# A minibinder against a Rhodobacterales antibiotic biosynthesis monooxygenase

The binder covered a patch of helices and loops on the antibiotic biosynthesis monooxygenase from Rhodobacterales, where hydrophobic side chains lay between exposed backbone and charged residues. None of the binders was made or assayed, so all structures and outcomes here are computed predictions.

Target sequence: MTAPVVRKWNATVARADLDDWVATYRGKMLDHVRKVDGFREVVFLAERDTDPCRVTALTTWDDMDAVIRFAGDTPAKAVIPDFMKPFFVAADPEASFHDVLLQEKMQ

Starting minibinder, 73 residues: SPLINQGYIEFFLLEVEELGLLEVIEDDPELREEFELFLEYAETGGEGAPVPWTNDRIDALADRVRAAHRRQQ

This is the structural model for those sequences.
């Protein structure tokens, strides 16, 4: 059994736009991500107390083959439909990939 | 081979739908022809396609559609 892989992508979003950004992703994009074989989880994070704020999208996948099924032959390249671009003050052009070393959840 | 850029494909198709780009594509015969090849790839997973639909090829098509859309505004 191989360890899962996290794809981490970062951007900057005005604090006032965070709710609309998340709602648009959940309403329009999430189903297209989670149906890809090997998808496990998505987490969106926003830095506290700053505006505009740094945001992070973390997607967790079974392995790099699953990431490639989603993101294709250039898996680090940001995949941003044009209707999402107005949310971003800045968007990092590339994601990074991480092994999960520890994940512990309280019951 | 199995389809390897499913999310990339679906995000472009979603962009076309959400921004109403099909009319832009249909008004340009060269864009329409290339988009039809793309749709065939998306439906068949690239079986028998002579030129692969890499992310770069999808980006090139998307950029042309976006540019045509901007010119019509």
């Amino acid at each position: 059994m191989t360890a899962p892989v996290v794809r981490k992508w970062n951007a900057t979003v005005a604090r006032a736009d965070l709710d609309d950004w998340v709602a648009t992703y959940r309403g329009k994009m999430l189903d297209h991500v989670r149906k890809v074989d090997g998808f496990r989880e998505v987490v969106f994070l926003a830095e506290r107390d700053t505006d505009p704020c740094r945001v992070t999208a973390l997607t967790t996948w079974d392995d790099m083959d699953a990431v490639i099924r989603f993101a294709g032959d250039t898996p680090a390249k940001a995949v941003i439909p044009d209707f999402m671009k107005p949310f971003f003050v800045a968007a990092d052009p590339e994601a990074s990939f991480h092994d999960v070393l520890l994940q512990e959840k309280m019951q | 081979s199995p389809l390897i850029n499913q999310g990339y494909i679906e995000f472009f198709l979603l962009e076309v739908e959400e921004l109403g780009l099909l009319e832009v594509i249909e008004d340009d015969p060269e864009l329409r022809e290339e988009f039809e090849l793309f749709l065939e790839y998306a439906e068949t997973g690239g079986e028998g396609a002579p030129v692969p639909w890499t992310n770069d090829r999808i980006d090139a098509l998307a950029d042309r559609v976006r540019a045509a859309h901007r010119r019509q505004q």

At each step, a script made one or more mutations in the incumbent, the best binder so far.

## Helix 1 and the charged rim

Step 1 tried Glu15Arg in helix 1. Binder Glu15 had hydrogen-bonded to the backbone of target Asp82, close to that residue's negative charge. The mutation was expected to weaken the complex greatly. No reliable binding mode emerged, so contacts could not explain why the seemingly complementary charge fared badly.

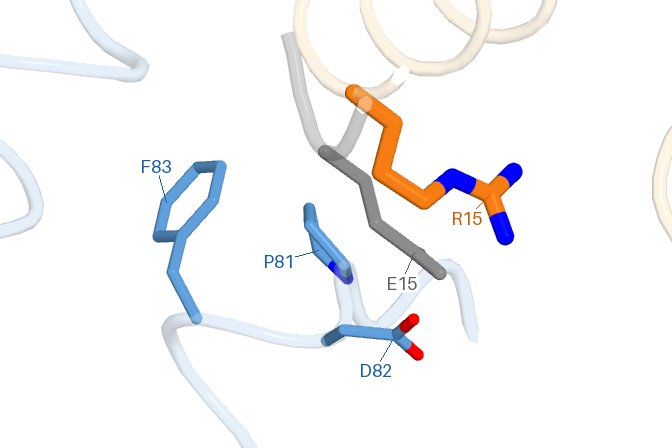
Glu15Arg near target Pro81, Asp82 and Phe83, with the old side chain gray, the new one orange and target residues blue. Here and below, any dashes link polar atoms that lie close in one sampled model; the text follows the consensus of the predictions, so the two can differ.

Step 2 tried Glu15Phe+Glu18Phe, replacing both the glutamate beside target Asp82 and a helix 1 neighbor that had salt-bridged to target Lys28 and rested on Phe83. With this pair included, the binder was predicted to fall far behind the incumbent. It could not be placed with confidence. Lost polar contacts were a plausible cause, though neither mutation was tried alone.

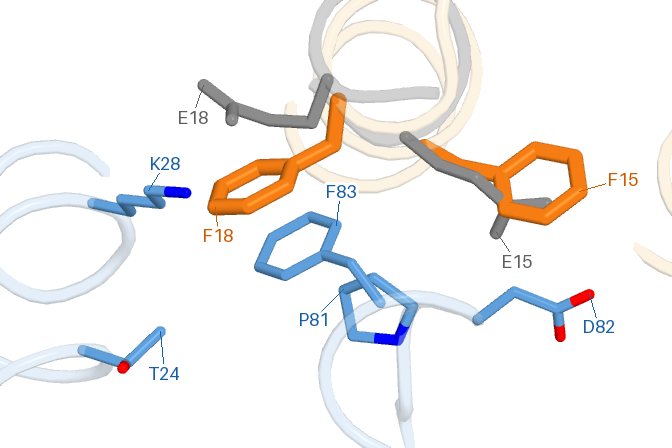
Glu15Phe+Glu18Phe laid onto the earlier design's pose, near target Lys28, Asp82 and Phe83.

Step 3, Glu10Asp, shortened a helix 1 side chain that had hydrogen-bonded to target His32 and paired with Lys35. The predicted effect on affinity was beneficial, and the variant became the incumbent. Aspartate kept both interactions, while binder Phe11 lost contact with target His32. The contacts offered no clear explanation, although a shorter side chain may lose less freedom on binding.

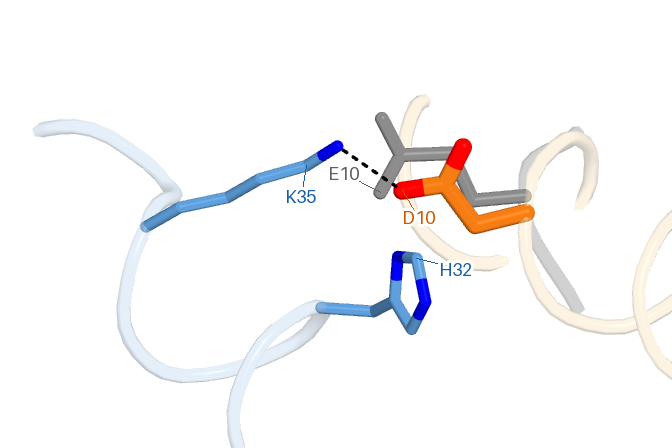
Glu10Asp with target His32 and Lys35.

## Backbone contacts and helix 4

Step 4 tried Gly7Tyr+Arg66His. Binder Gly7, in helix 1, had shared a backbone hydrogen bond with target Phe70, and binder Arg66, in helix 4, a salt bridge with target Asp82. Grafting the pair onto the incumbent greatly loosened its modelled grip. No dependable pose was found. Tyrosine may have crowded the closely approaching backbones, but its effect could not be separated from that of histidine.

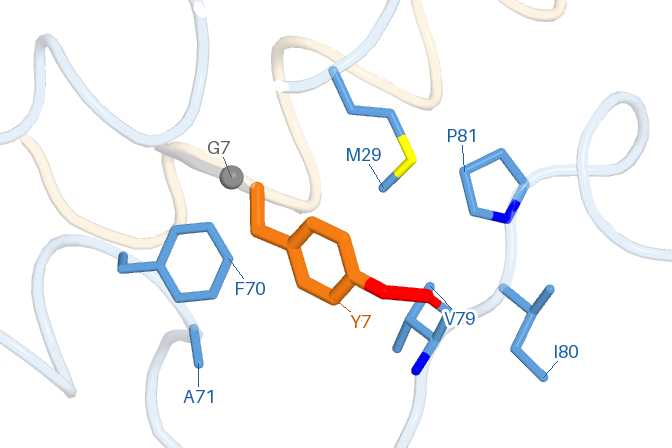
Gly7Tyr with target Met29, Phe70, Ala71 and Val79.

Step 5 tried Arg66Leu, replacing the arginine that had paired with target Asp82 while lying near the positive Lys85. This likely made a far looser binder than the incumbent, according to the prediction. Leucine only grazed target Asp82, and binder Phe11 traded contact with target Val33 for His32. The salt bridge probably mattered in this background.

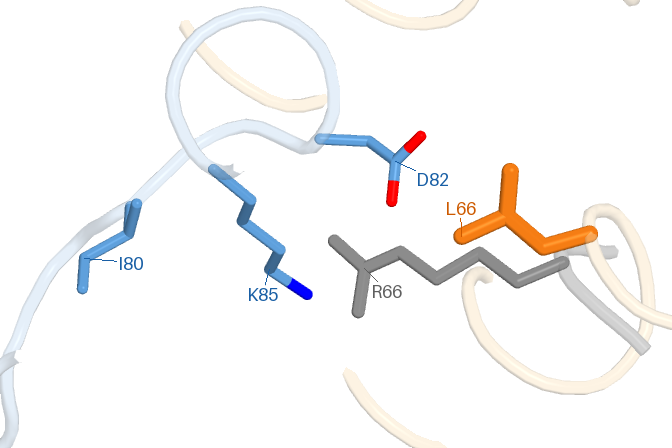
Arg66Leu with target Ile80, Asp82 and Lys85.

Step 6, Ile4Gln, changed an N-terminal loop residue whose backbone had bonded to that of target Gly72. It was expected to leave the complex about as stable, and was not kept. Glutamine merely brushed target Ile68 and Arg69, but binder Asn5 gained backbone hydrogen bonds to both, perhaps offsetting the lost bond.

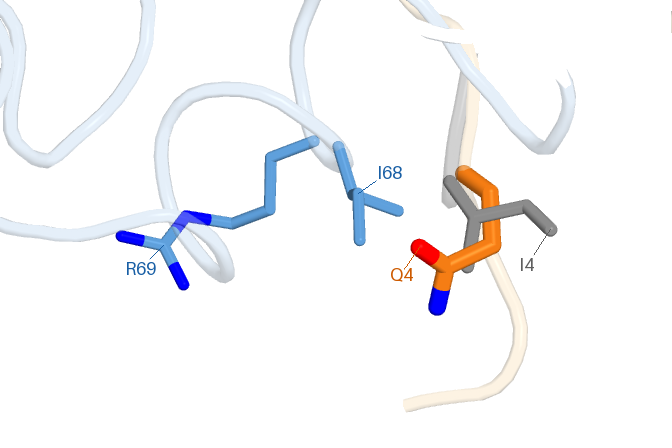
Ile4Gln with target Ile68 and Arg69.

Step 7, Asp59Met, replaced a helix 4 residue that had salt-bridged to target Lys77. As long as it carried this mutation, the binder was predicted to underperform the incumbent. Methionine made little contact with the lysine, suggesting that a neutral chain could not stand in for the charge pair.

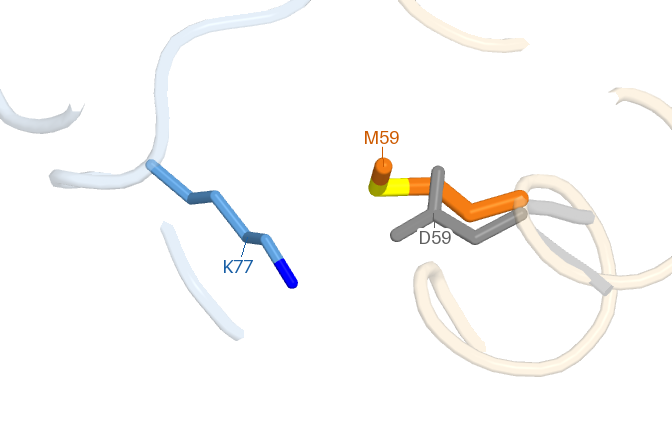
Asp59Met with target Lys77.

Step 8, Arg66Asn, returned to the binder's salt-bridge partner for target Asp82. The computed effect on affinity was strongly detrimental. Asparagine scarcely reached the aspartate, so polarity alone apparently could not replace arginine's length and charge in this incumbent.

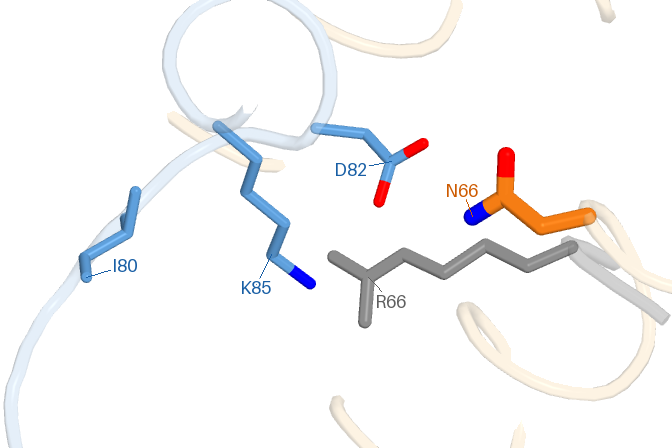
Arg66Asn with target Ile80, Asp82 and Lys85.

Step 9 tried Gln6Phe in helix 1, where glutamine had lain against target Lys35 and Val36 and made a backbone hydrogen bond with Arg69. Adding it to the incumbent loosened the predicted grip. Phenylalanine kept the backbone bond and the contact with target Val36 but lost Lys35, possibly because a rigid ring fitted this partly charged edge less well.

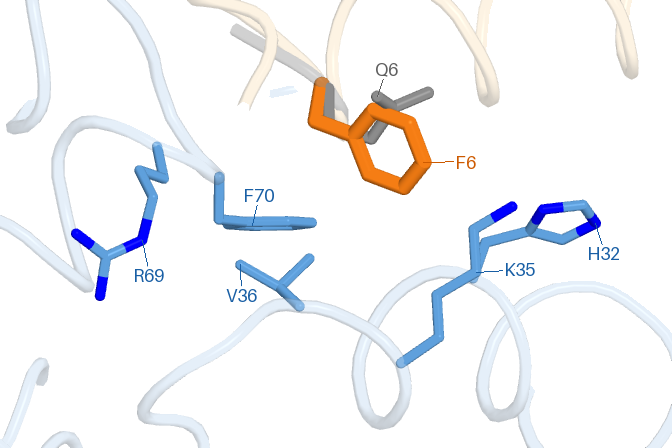
Gln6Phe with target Lys35, Val36 and Arg69.

Step 10 tried Asn55Ala in helix 4. The asparagine had nestled against target Gly72 and Asp73, hydrogen-bonding to Thr74 and the backbone of Ala71. The result was predicted to be a much looser binder. Only a hydrogen bond from the binder's backbone to target Asp73 survived at this position, suggesting that the side-chain amide had anchored helix 4 to this loop.

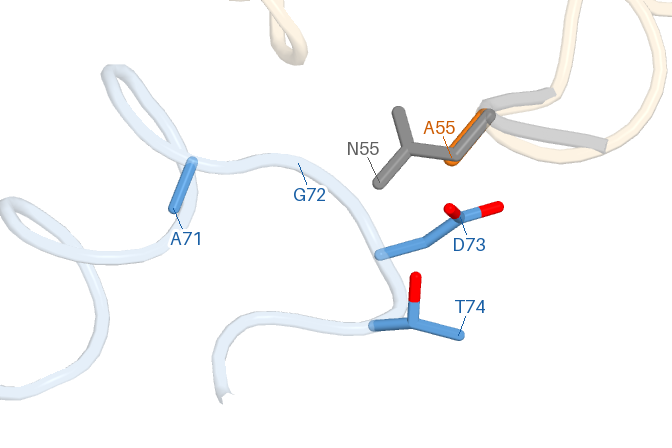
Asn55Ala with target Ala71, Gly72, Asp73 and Thr74.

## The target surface from Lys77 to Phe83

Step 11 tried Glu15Asp+Arg66Leu. Binder Glu15 had touched target Pro81 and bonded to the backbone of Asp82, the salt-bridge partner of binder Arg66. The pair was expected to strengthen the complex, and both mutations entered the incumbent. Binder Asp15 bonded to the backbones of target Asp82 and Phe83 without the close approach of like charges, while binder Leu66 rested on target Asp82. Because Arg66Leu alone had fared badly in the same incumbent, the shorter acid appeared responsible, perhaps by easing a repulsion that arginine had offset. Glu15Asp was never tried with the arginine retained.

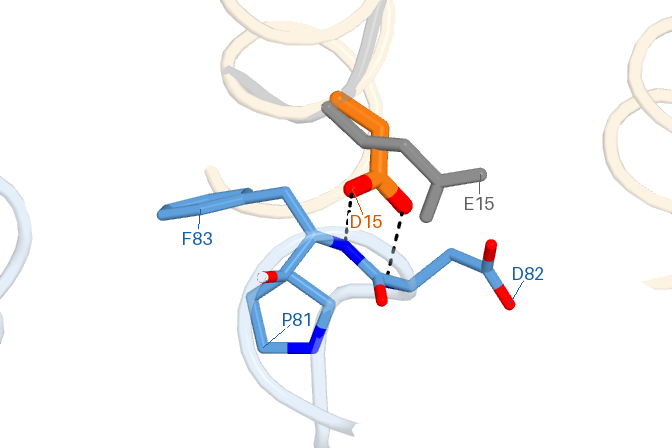
Glu15Asp with target Pro81, Asp82 and Phe83.

Step 12 tried Tyr8Trp+Leu22Ala. Binder Tyr8, in helix 1, had touched target Val79 and shared a backbone bond with Phe70; binder Leu22, in helix 2, had no lasting target contact. With both included, the binder was predicted to outbind the incumbent, and it took over. Tryptophan lay against target Ala71, Lys77 and Val79 and hydrogen-bonded to the Ala71 backbone, while binder Asn5 gained backbone bonds to target Ile68 and Arg69. The larger ring was a plausible cause, since binder Ala22 also lacked steady contact, but neither mutation was isolated.

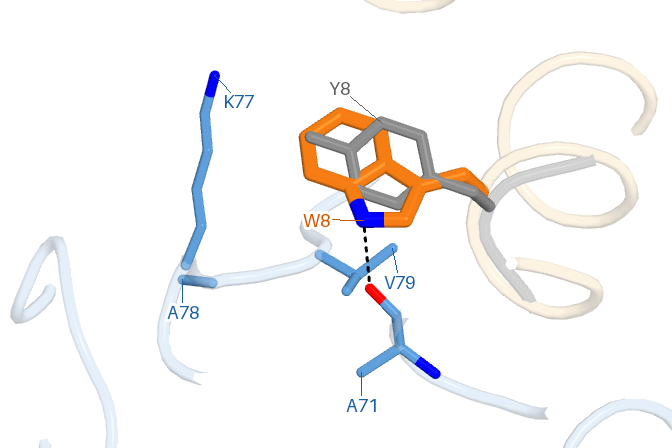
Tyr8Trp with target Ala71, Lys77, Ala78 and Val79.

## The binder's loops

Step 13, Asn5Glu, changed the loop residue that lay on target Gly72 and bonded to the backbones of Ile68 and Arg69. The predicted effect on affinity was severely detrimental. Glutamate kept only a glancing contact with target Arg69, and binder Trp8 exchanged its bond to target Ala71 for a backbone bond with Phe70. Asparagine may have supported a loop shape that glutamate did not.

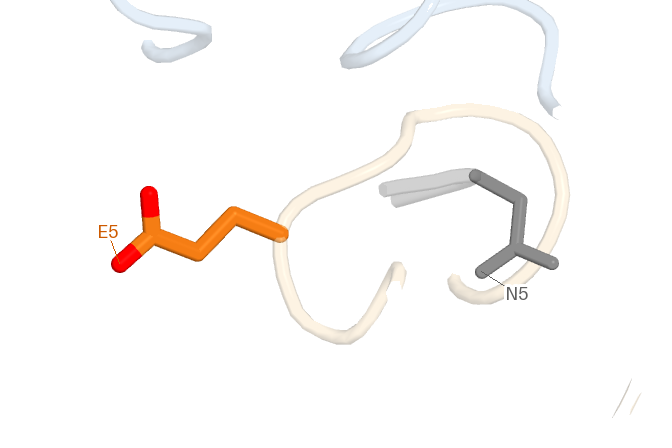
Asn5Glu, with the old binder laid onto the new pose and no target residue near enough to draw.

Step 14, Thr54Tyr, enlarged a loop residue that had leaned on target Asp73. Grafting it onto the incumbent loosened the computed grip. Tyrosine kept that contact, but binder Ile4 parted from target Ile68, and binder Asn5 from target Gly72. The bulkier ring may have shifted the binder, although contacts gained elsewhere left the cause uncertain.

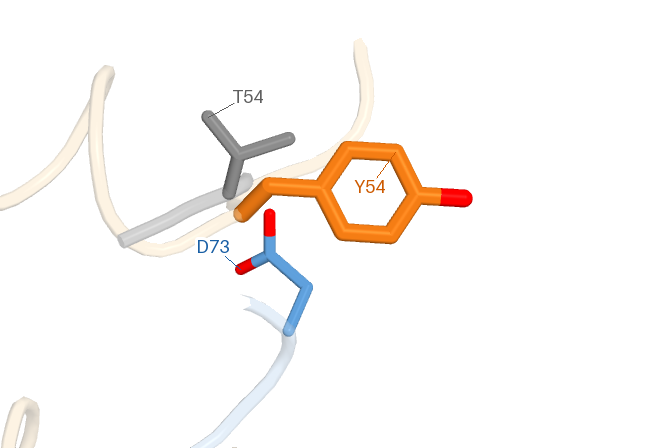
Thr54Tyr with target Asp73.

## Both ends of helix 1

Step 15 tried Asp15His+Glu18His. The aspartate had bonded to the backbones of target Asp82 and Phe83, and the glutamate had paired with target Lys28. The modelled binder was likely far looser than the incumbent. No trustworthy placement emerged; presumably the largely neutral rings could not reproduce the acids' interactions.

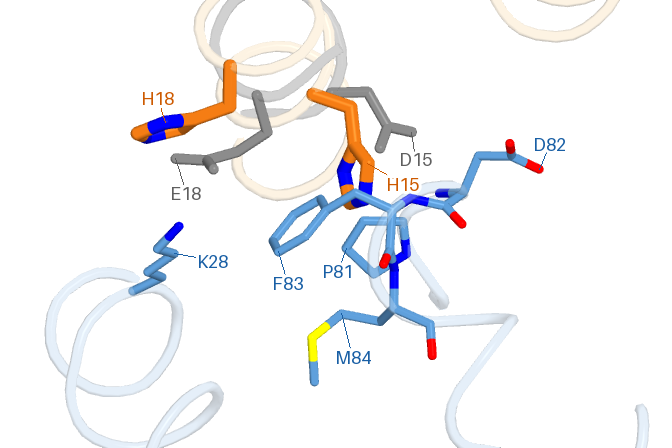
Asp15His+Glu18His laid onto the earlier design's pose, near target Lys28, Asp82 and Phe83.

Step 16, Asp15Gly+Glu18Asp, changed the same partners of the target's backbone and Lys28. It was expected to weaken the complex greatly. Binder Asp18 kept the salt bridge, but binder Gly15 lacked the hydrogen bonds, and binder Leu14 and Leu19 lost target Met29 and Phe83, respectively. This pointed to position 15 without isolating it.

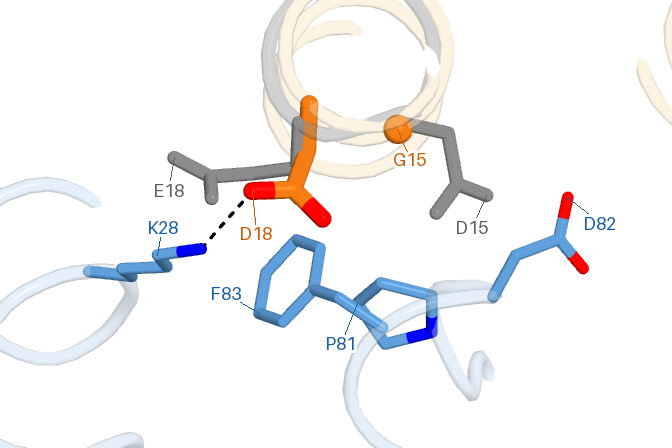
Asp15Gly+Glu18Asp with target Lys28, Pro81, Asp82 and Phe83.

Step 17, Gln6Val, replaced a residue that by then rested on target Arg69 and shared backbone bonds with Arg69 and Phe70. With valine included, the binder was predicted to track the incumbent closely, and the incumbent stayed. Valine kept both bonds and touched target Val36, suggesting that a compact side chain sufficed here.

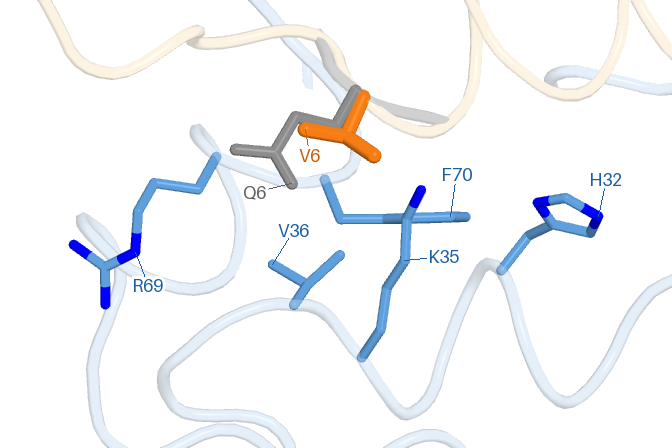
Gln6Val with target Val36, Arg69 and Phe70.

## The whole interface

The best design came from step 12 and carried Tyr8Trp+Glu10Asp+Glu15Asp+Leu22Ala+Arg66Leu. It was predicted to bind far better than the starting design.

Final sequence: SPLINQGWIDFFLLDVEELGLAEVIEDDPELREEFELFLEYAETGGEGAPVPWTNDRIDALADRVLAAHRRQQ

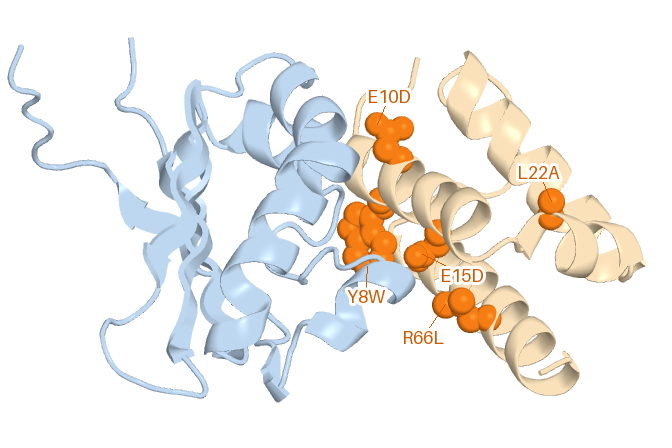
The final complex, with the target pale blue, the binder pale orange and side chains that differ from the start as orange spheres.

The predictions favored a binder whose positions 5 to 7 hydrogen-bonded to the target's backbone from Ile68 to Phe70, with asparagine at 5 and glycine retained at 7. Binder Phe11, never mutated, covered the hydrophobic center, beside a tryptophan at 8 that was favored together with Leu22Ala. Around them, the preferred side chains were polar: short acids at 10 for target His32 and Lys35 and at 15 for the backbone of target Asp82 and Phe83, acids at 18 and 59 for target Lys28 and Lys77, and asparagine at 55 for target Ala71 to Thr74.

Glutamine at binder position 4 and valine at 6 were tolerated. The predictions disfavored aromatic replacements at 6 and 54, glutamate at 5, alanine at 55, methionine at 59, and every variant that lacked an acid at 15. Giving up binder Arg66 was favored only when binder Asp15 came with it.